# Shaping a nanobody against ribosome-binding factor A

The target is ribosome-binding factor A from Nitrosococcus oceani, a bacterial protein that helps the small ribosomal subunit mature. The site spans two helices, a loop and nearby strand residues, mixing hydrophobic and charged side chains.

Target sequence: MSQEFSRARRVGELLQRELARLFQEELKDPRVKLVTVSHVRVSPDLRQAKAYVTFLGKEEDTQEQLAVLNKAAGFLQHGLSQRVELRVIPRLQFVYDDSIERGRRLSALIDKAVQKETDGESDNSTE

Starting nanobody (VHH), 113 residues: QVQLQESGGGLVQPGGSLRLSCAASGTSLSIIFRGWYRQAPGKERELVASIFGKSLTYYAESVEGRFTISRDNVKNTLYLQMNSLKPEDTAMYYCRDEITESWGQGTQVTVSS

Predicted structure:
Amino acid sequence: MSQEFSRARRVGELLQRELARLFQEELKDPRVKLVTVSHVRVSPDLRQAKAYVTFLGKEEDTQEQLAVLNKAAGFLQHGLSQRVELRVIPRLQFVYDDSIERGRRLSALIDKAVQKETDGESDNSTE
Amino acid sequence: QVQLQESGGGLVQPGGSLRLSCAASGTSLSIIFRGWYRQAPGKERELVASIFGKSLTYYAESVEGRFTISRDNVKNTLYLQMNSLKPEDTAMYYCRDEITESWGQGTQVTVSS
């Protein structure tokens, strides 16, 4: 049990590094960094991988760029197989990493609770 | 929208070479994912080669080692260098932008003695 979760975490860290290097090599733009790989979560059976990404650029383009990466997921899985020493690469799915945005919302809620002055800016749930 | 125009097809003898070009224009995303497809008479259109980004490539088994896909960022042009051509390579060749799913009009390649 813990060996499977430890291996899944290690595979996730490996994939995160190699995806990041692959994107830097293949998508490098001196004026704009296009894709950042925040982390990769691998299922315990090592068959599925979710790659959490953010995009530099216009926010309205996020869904379109995410769709682009997912259209290329099989192709990118093949590219990773050339770069890592895994016999089988987990099936890739790209998802938007909103952890920074969630952190801002939590910090804002804490600030408002400390101040006790305003019903503040809302996040996607209540505020 | 990406607009695509192929060129460079023609008639060659077996063992010969051709270089196909695909000029792209219009609005495009910064991520490049493009491919060459071909369709012989009476057959389904099949993927020949793809490129993602600068140099991450895929080739169909039937063409690996003989064909080379590449791109020129300055000209926004995709290439397919075809060497050691065989009669079974005879087809209409299409360039596709995999992101917008746009197709060119195609260029004919005919390999016959």

Numbering runs sequentially along each chain, without an antibody scheme. All structures and binding effects here are computed, not measured. Each step makes substitutions in the binder and is compared with the baseline, the best design so far.

## The CDR2 face

Would the nanobody bind better or worse after Leu56Thr? Prediction: much worse. Leu56 in CDR2 lies against the target's Leu22, Glu26 and Phe75, with a backbone hydrogen bond to Glu26. The variant has no reliable pose, perhaps because threonine is too short and polar for this patch.

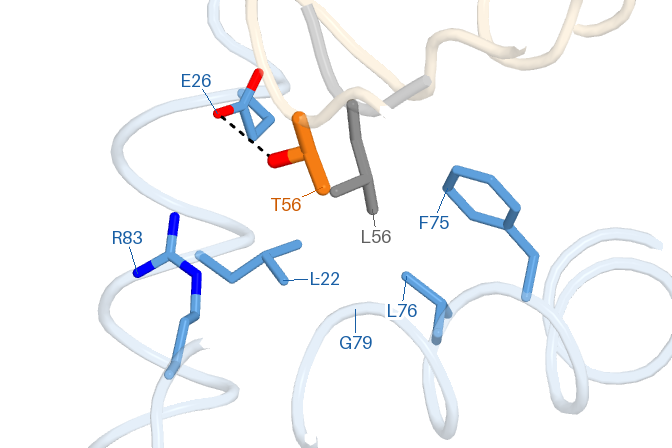
Leu56Thr near target Leu22, Glu26 and Phe75, with the old side chain gray, the new one orange and target residues blue. Only one of the repeated predictions is pictured each time, with dashes for its possible hydrogen bonds; a bond that most other predictions lack is treated as absent in the text.

What does Ser50Tyr do to binding? Prediction: it impairs it. Both residues touch the target's Phe75 from CDR2, but the bulky ring may shift the binder. Its Ile31 loses target Leu27 and Val68, while its Ile32 picks up Leu27 and Val32.

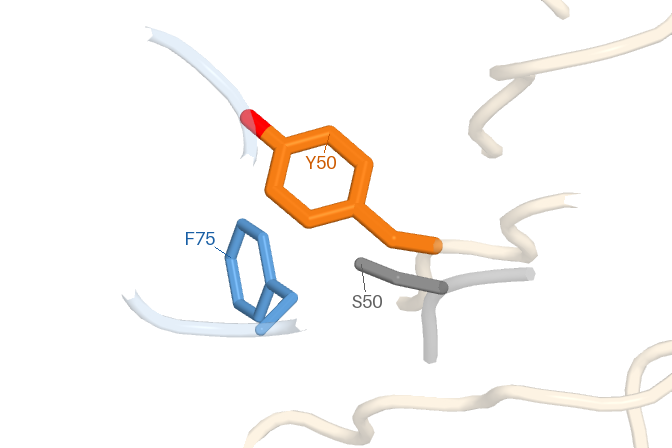
Ser50Tyr beside target Phe75.

## Where CDR1 and CDR2 meet the target

In which direction does Ile31Leu push binding? Prediction: upward. This CDR1 position trades the target's Leu27, Val68 and Leu69 for Arg31. Binder Ile32 now reaches target Leu27 and Val32, and framework Asn73 makes a backbone hydrogen bond with Arg31. The benefit may come from reseating the loop. Leu31 joins the baseline.

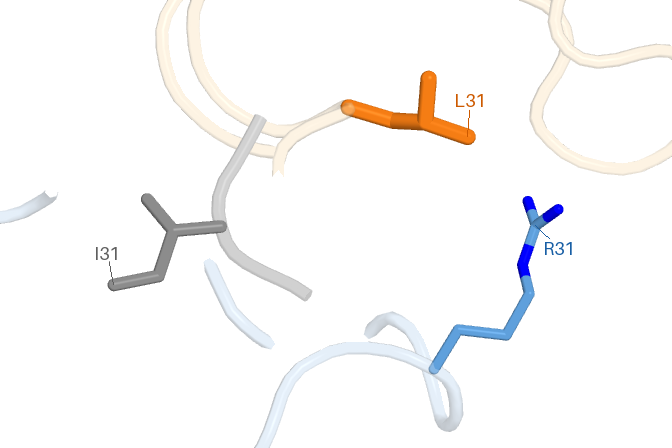
Ile31Leu by target Arg31, with the old binder laid onto the new pose.

Could Gly53Ser weaken the interaction? Prediction: yes, severely. Gly53 in CDR2 only grazes the target's Glu26, yet serine leaves no credible pose. The turn may need glycine's small size or backbone freedom.

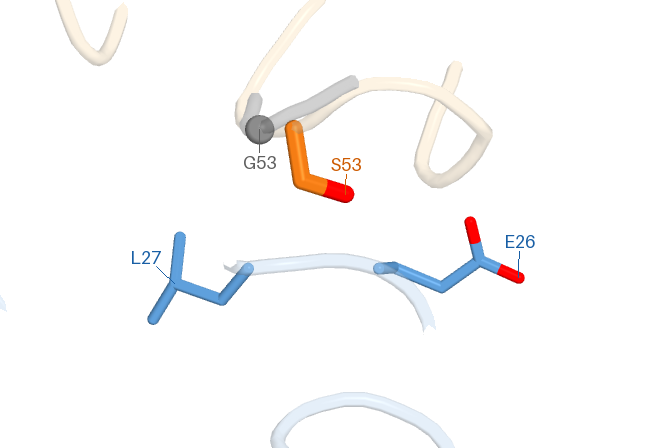
Gly53Ser near target Glu26 and Leu27.

What is the binding consequence of Ile32Thr/Gly53Gln? Prediction: reduced binding. Thr32 gives up isoleucine's hold on target Leu27 and Val32. Gln53 rests on target Glu26, but binder Lys54 loses its backbone-to-backbone hydrogen bond there, and Phe52 loses target Leu27. New CDR1 contacts with target Val35 and Gln65 apparently cannot compensate. Either substitution could be responsible.

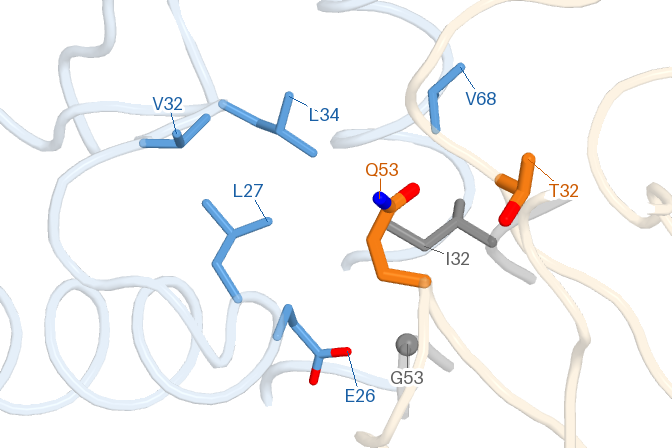
Ile32Thr/Gly53Gln near target Glu26, Leu27 and Val32.

If we introduce Phe52His, does binding go down? Prediction: yes, it drops sharply. At the start, this CDR2 ring nestles among the target's Phe23, Leu27, Ala72, Phe75 and Leu76. Histidine gives no dependable pose, probably because a smaller, polar ring suits that oily pocket poorly.

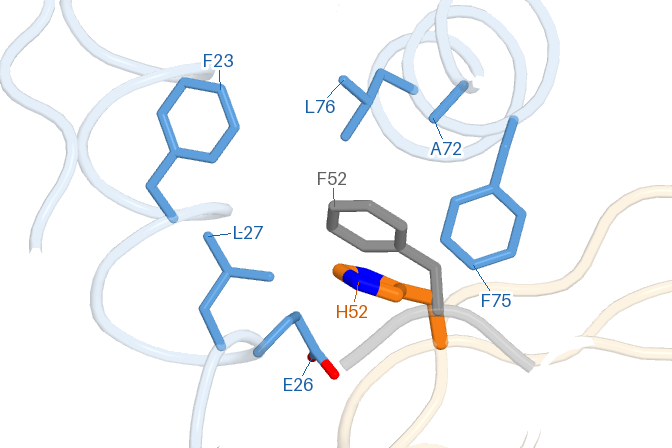
Phe52His among target Phe23, Leu27, Ala72, Phe75 and Leu76.

Is binding better or worse after Leu29Trp/Lys54Ala? Prediction: better. In CDR1, Leu29 touches only the target's Glu64, whereas tryptophan spreads across Val32, Lys33, Val35, Gln65, Val68 and Leu69. Ala54 keeps the backbone hydrogen bonds to target Glu26 and removes a positive charge near target Lys28. Added burial and reduced repulsion may both help, and the pair enters the baseline.

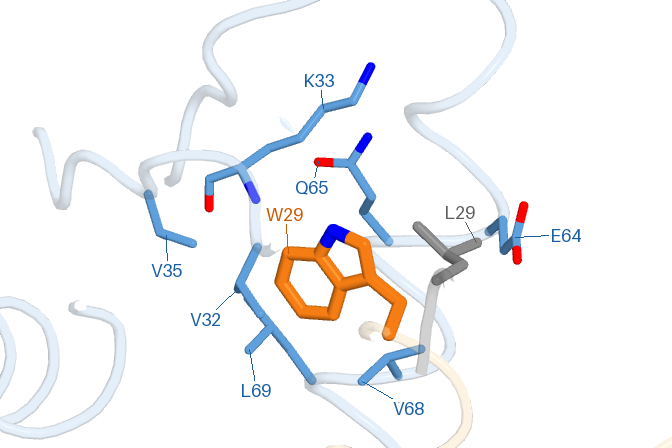
Leu29Trp with target Val32, Lys33, Val35, Gln65, Val68 and Leu69.

## Around the target's Phe75

What does Phe52Tyr/Ile99Pro do to binding? Prediction: it impairs it. Tyr52 keeps the pocket contacts and adds target Phe23, but brings a hydroxyl into hydrophobic surroundings. In CDR3, Pro99 retains target Val68 and loses Lys71, which binder Phe33 now touches. Either change could carry the cost.

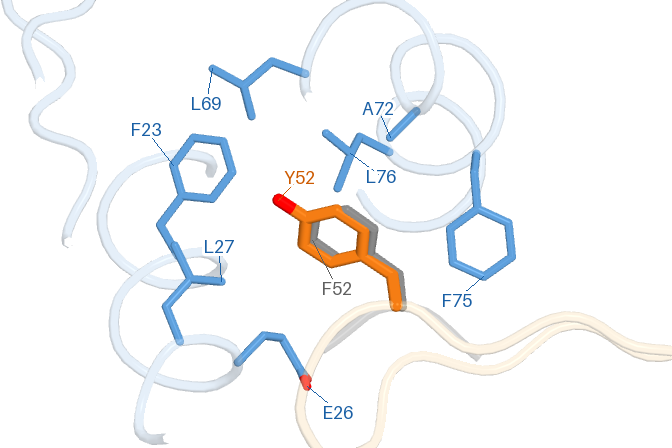
Phe52Tyr among target Phe23, Leu27, Ala72, Phe75 and Leu76.

Which way does Phe52Leu push binding? Prediction: downward. Leucine still meets the target's Leu27, Ala72, Phe75 and Leu76, but presumably fills the pocket less well than a ring. Binder Ala54 loses a hydrogen bond to target Glu26. Framework Arg71 gains a salt bridge with target Asp29, though it also approaches the like-charged Arg31.

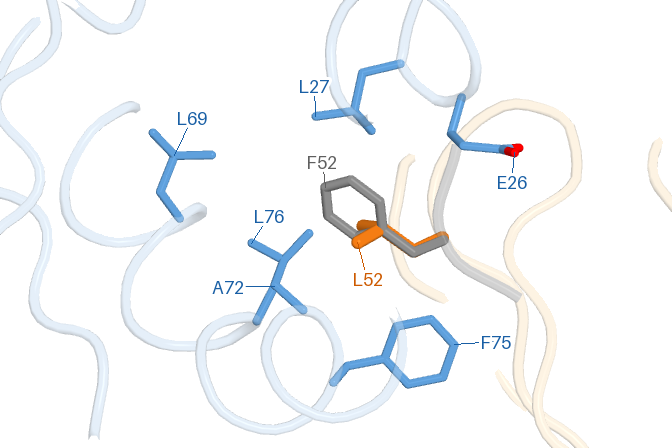
Phe52Leu among target Leu27, Ala72, Phe75 and Leu76.

Could Ser50Asp/Tyr58Phe weaken the interaction? Prediction: unlikely, it should stay similar. Both CDR2 positions still touch the target's Phe75, although binder Trp29 loses target Lys33. Unless the effects cancel, a compact residue at 50 and a plain ring at 58 seem sufficient. The baseline stays as it is.

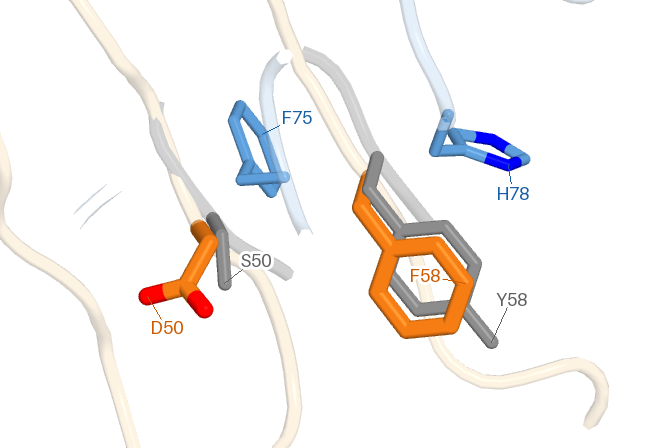
Ser50Asp/Tyr58Phe near target Phe75 and His78.

What is the binding consequence of Ile32Met/Leu56Ile? Prediction: greatly reduced binding. Met32 keeps the contact with target Leu27. Ile56 still touches target Leu22, Glu26 and Phe75, but loses Gly79 and the backbone hydrogen bond to Glu26. Like threonine, isoleucine branches next to the backbone, which may fit badly here, though methionine could share the blame.

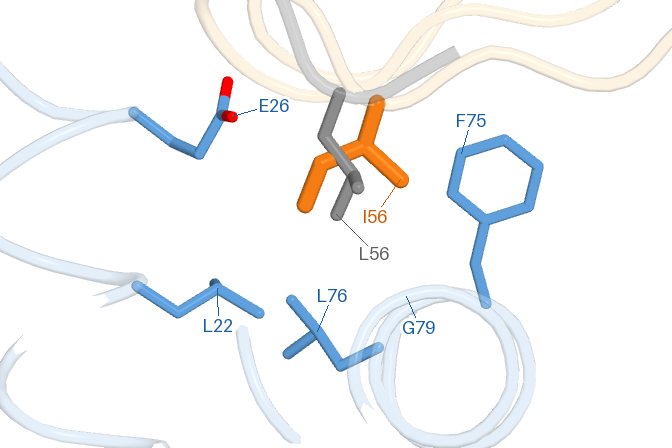
Leu56Ile near target Leu22, Glu26, Phe75 and Gly79.

## Along the target's loop

If we introduce Trp29Val/Thr57Val, does binding go down? Prediction: yes, it drops. Val29 makes no lasting contact where tryptophan covers a broad patch. Position 57 in CDR2 only brushes target Phe75 either way, so the missing ring is the likelier cause.

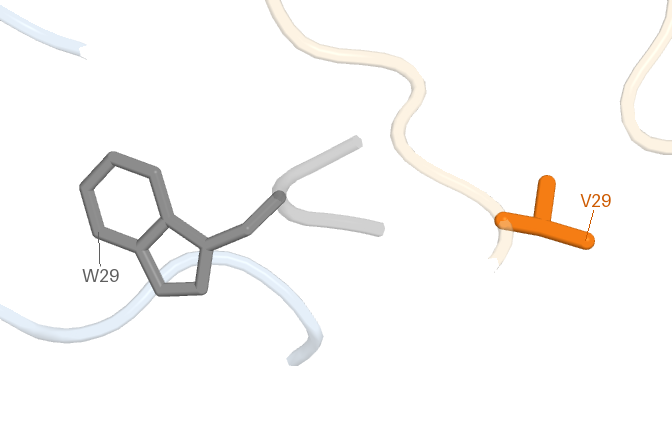
Trp29Val, with the old binder laid onto the new pose and no target residue close enough to draw.

Would the nanobody bind better or worse after Ser55Asn? Prediction: neither, it should be similar. This CDR2 position loses its side-chain hydrogen bond to target Glu26 but keeps the backbone one, which may matter more. Serine stays in the baseline.

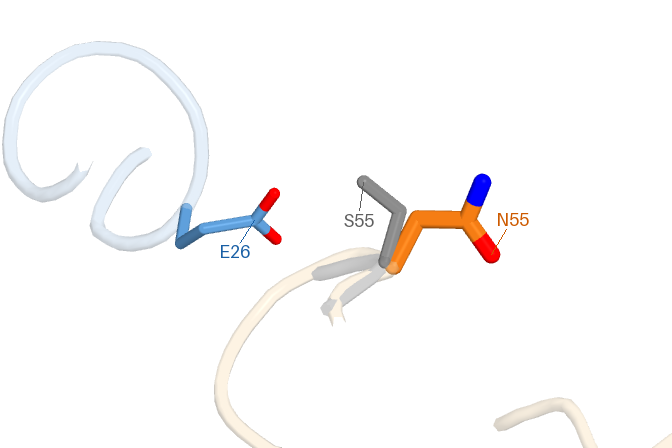
Ser55Asn beside target Glu26.

What does Ser28Pro do to binding? Prediction: it enhances it. Proline still leans on the target's Arg31, although hydrogen bonds to that residue from binder Ser28, Asn73 and Asn76 disappear. Binder Trp29 trades target Val32 for Leu27. The contacts do not readily explain the gain, but proline may stiffen CDR1 in a useful shape. Pro28 is carried forward.

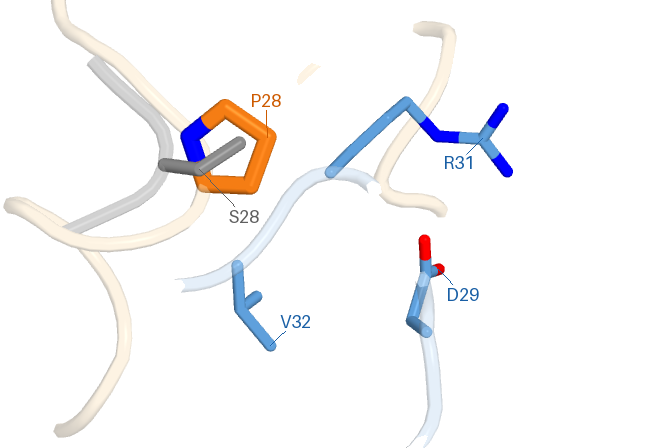
Ser28Pro near target Asp29, Arg31 and Val32.

## The center of the interface

In which direction does Phe33Leu/Phe52Thr push binding? Prediction: steeply downward. Phe33 in CDR1 covers the target's Ala72 and Phe75, next to the pocket that Phe52 fills. With both rings gone, no convincing pose emerges, plausibly because too much hydrophobic packing is lost.

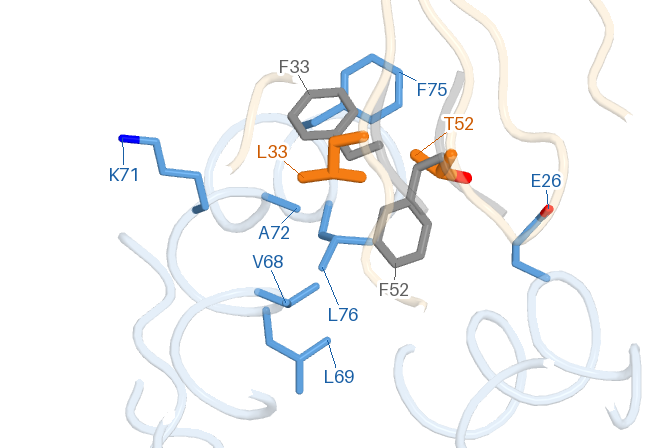
Phe33Leu/Phe52Thr laid onto the earlier design's pose, near target Ala72, Phe75 and Leu76.

Could Phe33Val weaken the interaction? Prediction: yes, it likely does. Valine keeps target Phe75 but no longer reaches Ala72, and binder Trp29 loses target Lys33 and Phe55. New contacts with target Val32, His78 and Gly79 apparently do not replace the larger ring.

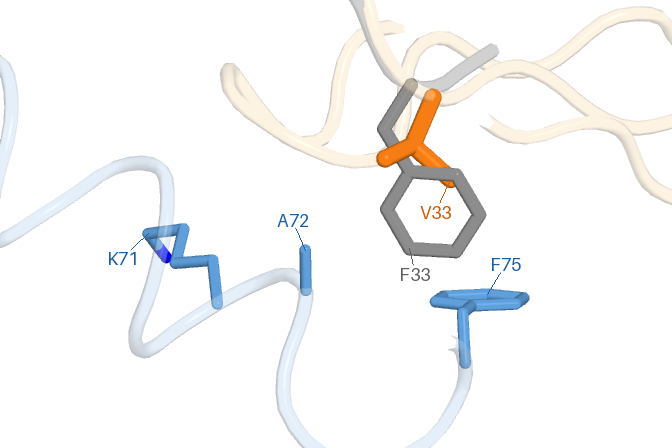
Phe33Val near target Lys71, Ala72 and Phe75.

What is the binding consequence of Gly53His? Prediction: greatly reduced binding. Histidine presses against target Glu26 and Val32, and framework hydrogen bonds to Arg31 return. However, binder Trp29, Ile32 and Phe52 all lose target Leu27, suggesting that a side chain here disturbs the surrounding fit.

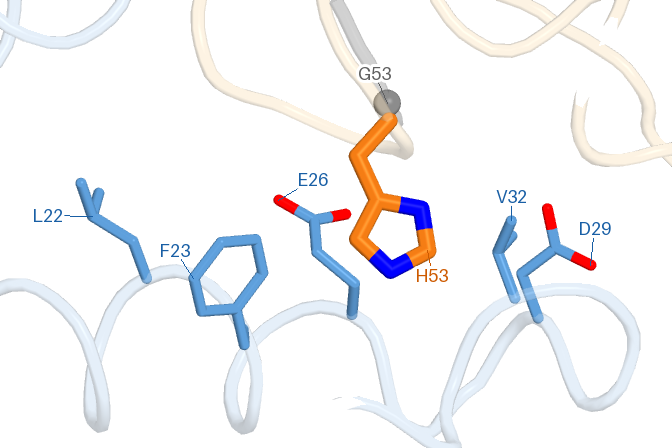
Gly53His near target Glu26 and Val32.

## What this target wants

The best design carries Ser28Pro/Leu29Trp/Ile31Leu/Lys54Ala. It has a confidently modelled interface and is predicted to bind far better than the starting nanobody.

Final sequence: QVQLQESGGGLVQPGGSLRLSCAASGTPWSLIFRGWYRQAPGKERELVASIFGASLTYYAESVEGRFTISRDNVKNTLYLQMNSLKPEDTAMYYCRDEITESWGQGTQVTVSS

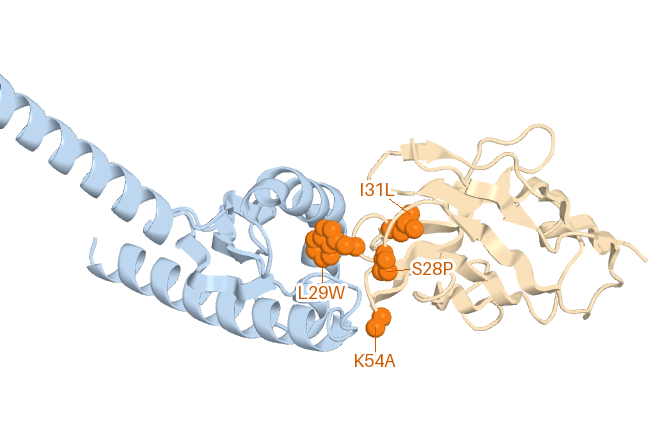
The final complex, with the target pale blue, the binder pale orange and side chains that differ from the start as orange spheres.

The predictions favor large hydrophobic rings at three binder positions: Phe52 in the pocket between target Leu27 and Phe75, Phe33 over Ala72 and Phe75, and Trp29 across the patch around Val35, Val68 and Leu69. CDR1 also does well with Pro28 and Leu31, with Ile32 retained against target Leu27.

In CDR2, they favor glycine at 53, leucine at 56 and backbone hydrogen bonds from positions 54 to 56 to target Glu26. Alanine serves at 54, and there seems to be some latitude at 50, 55 and 58. In CDR3, Ile99 lies against target Val68 and Lys71, while Glu101 forms a salt bridge with Lys71, though neither is tested alone.

The predictions argue against shrinking the three rings, adding polarity at 52, placing a bulky ring at 50, branching next to the backbone at 56, or replacing Gly53.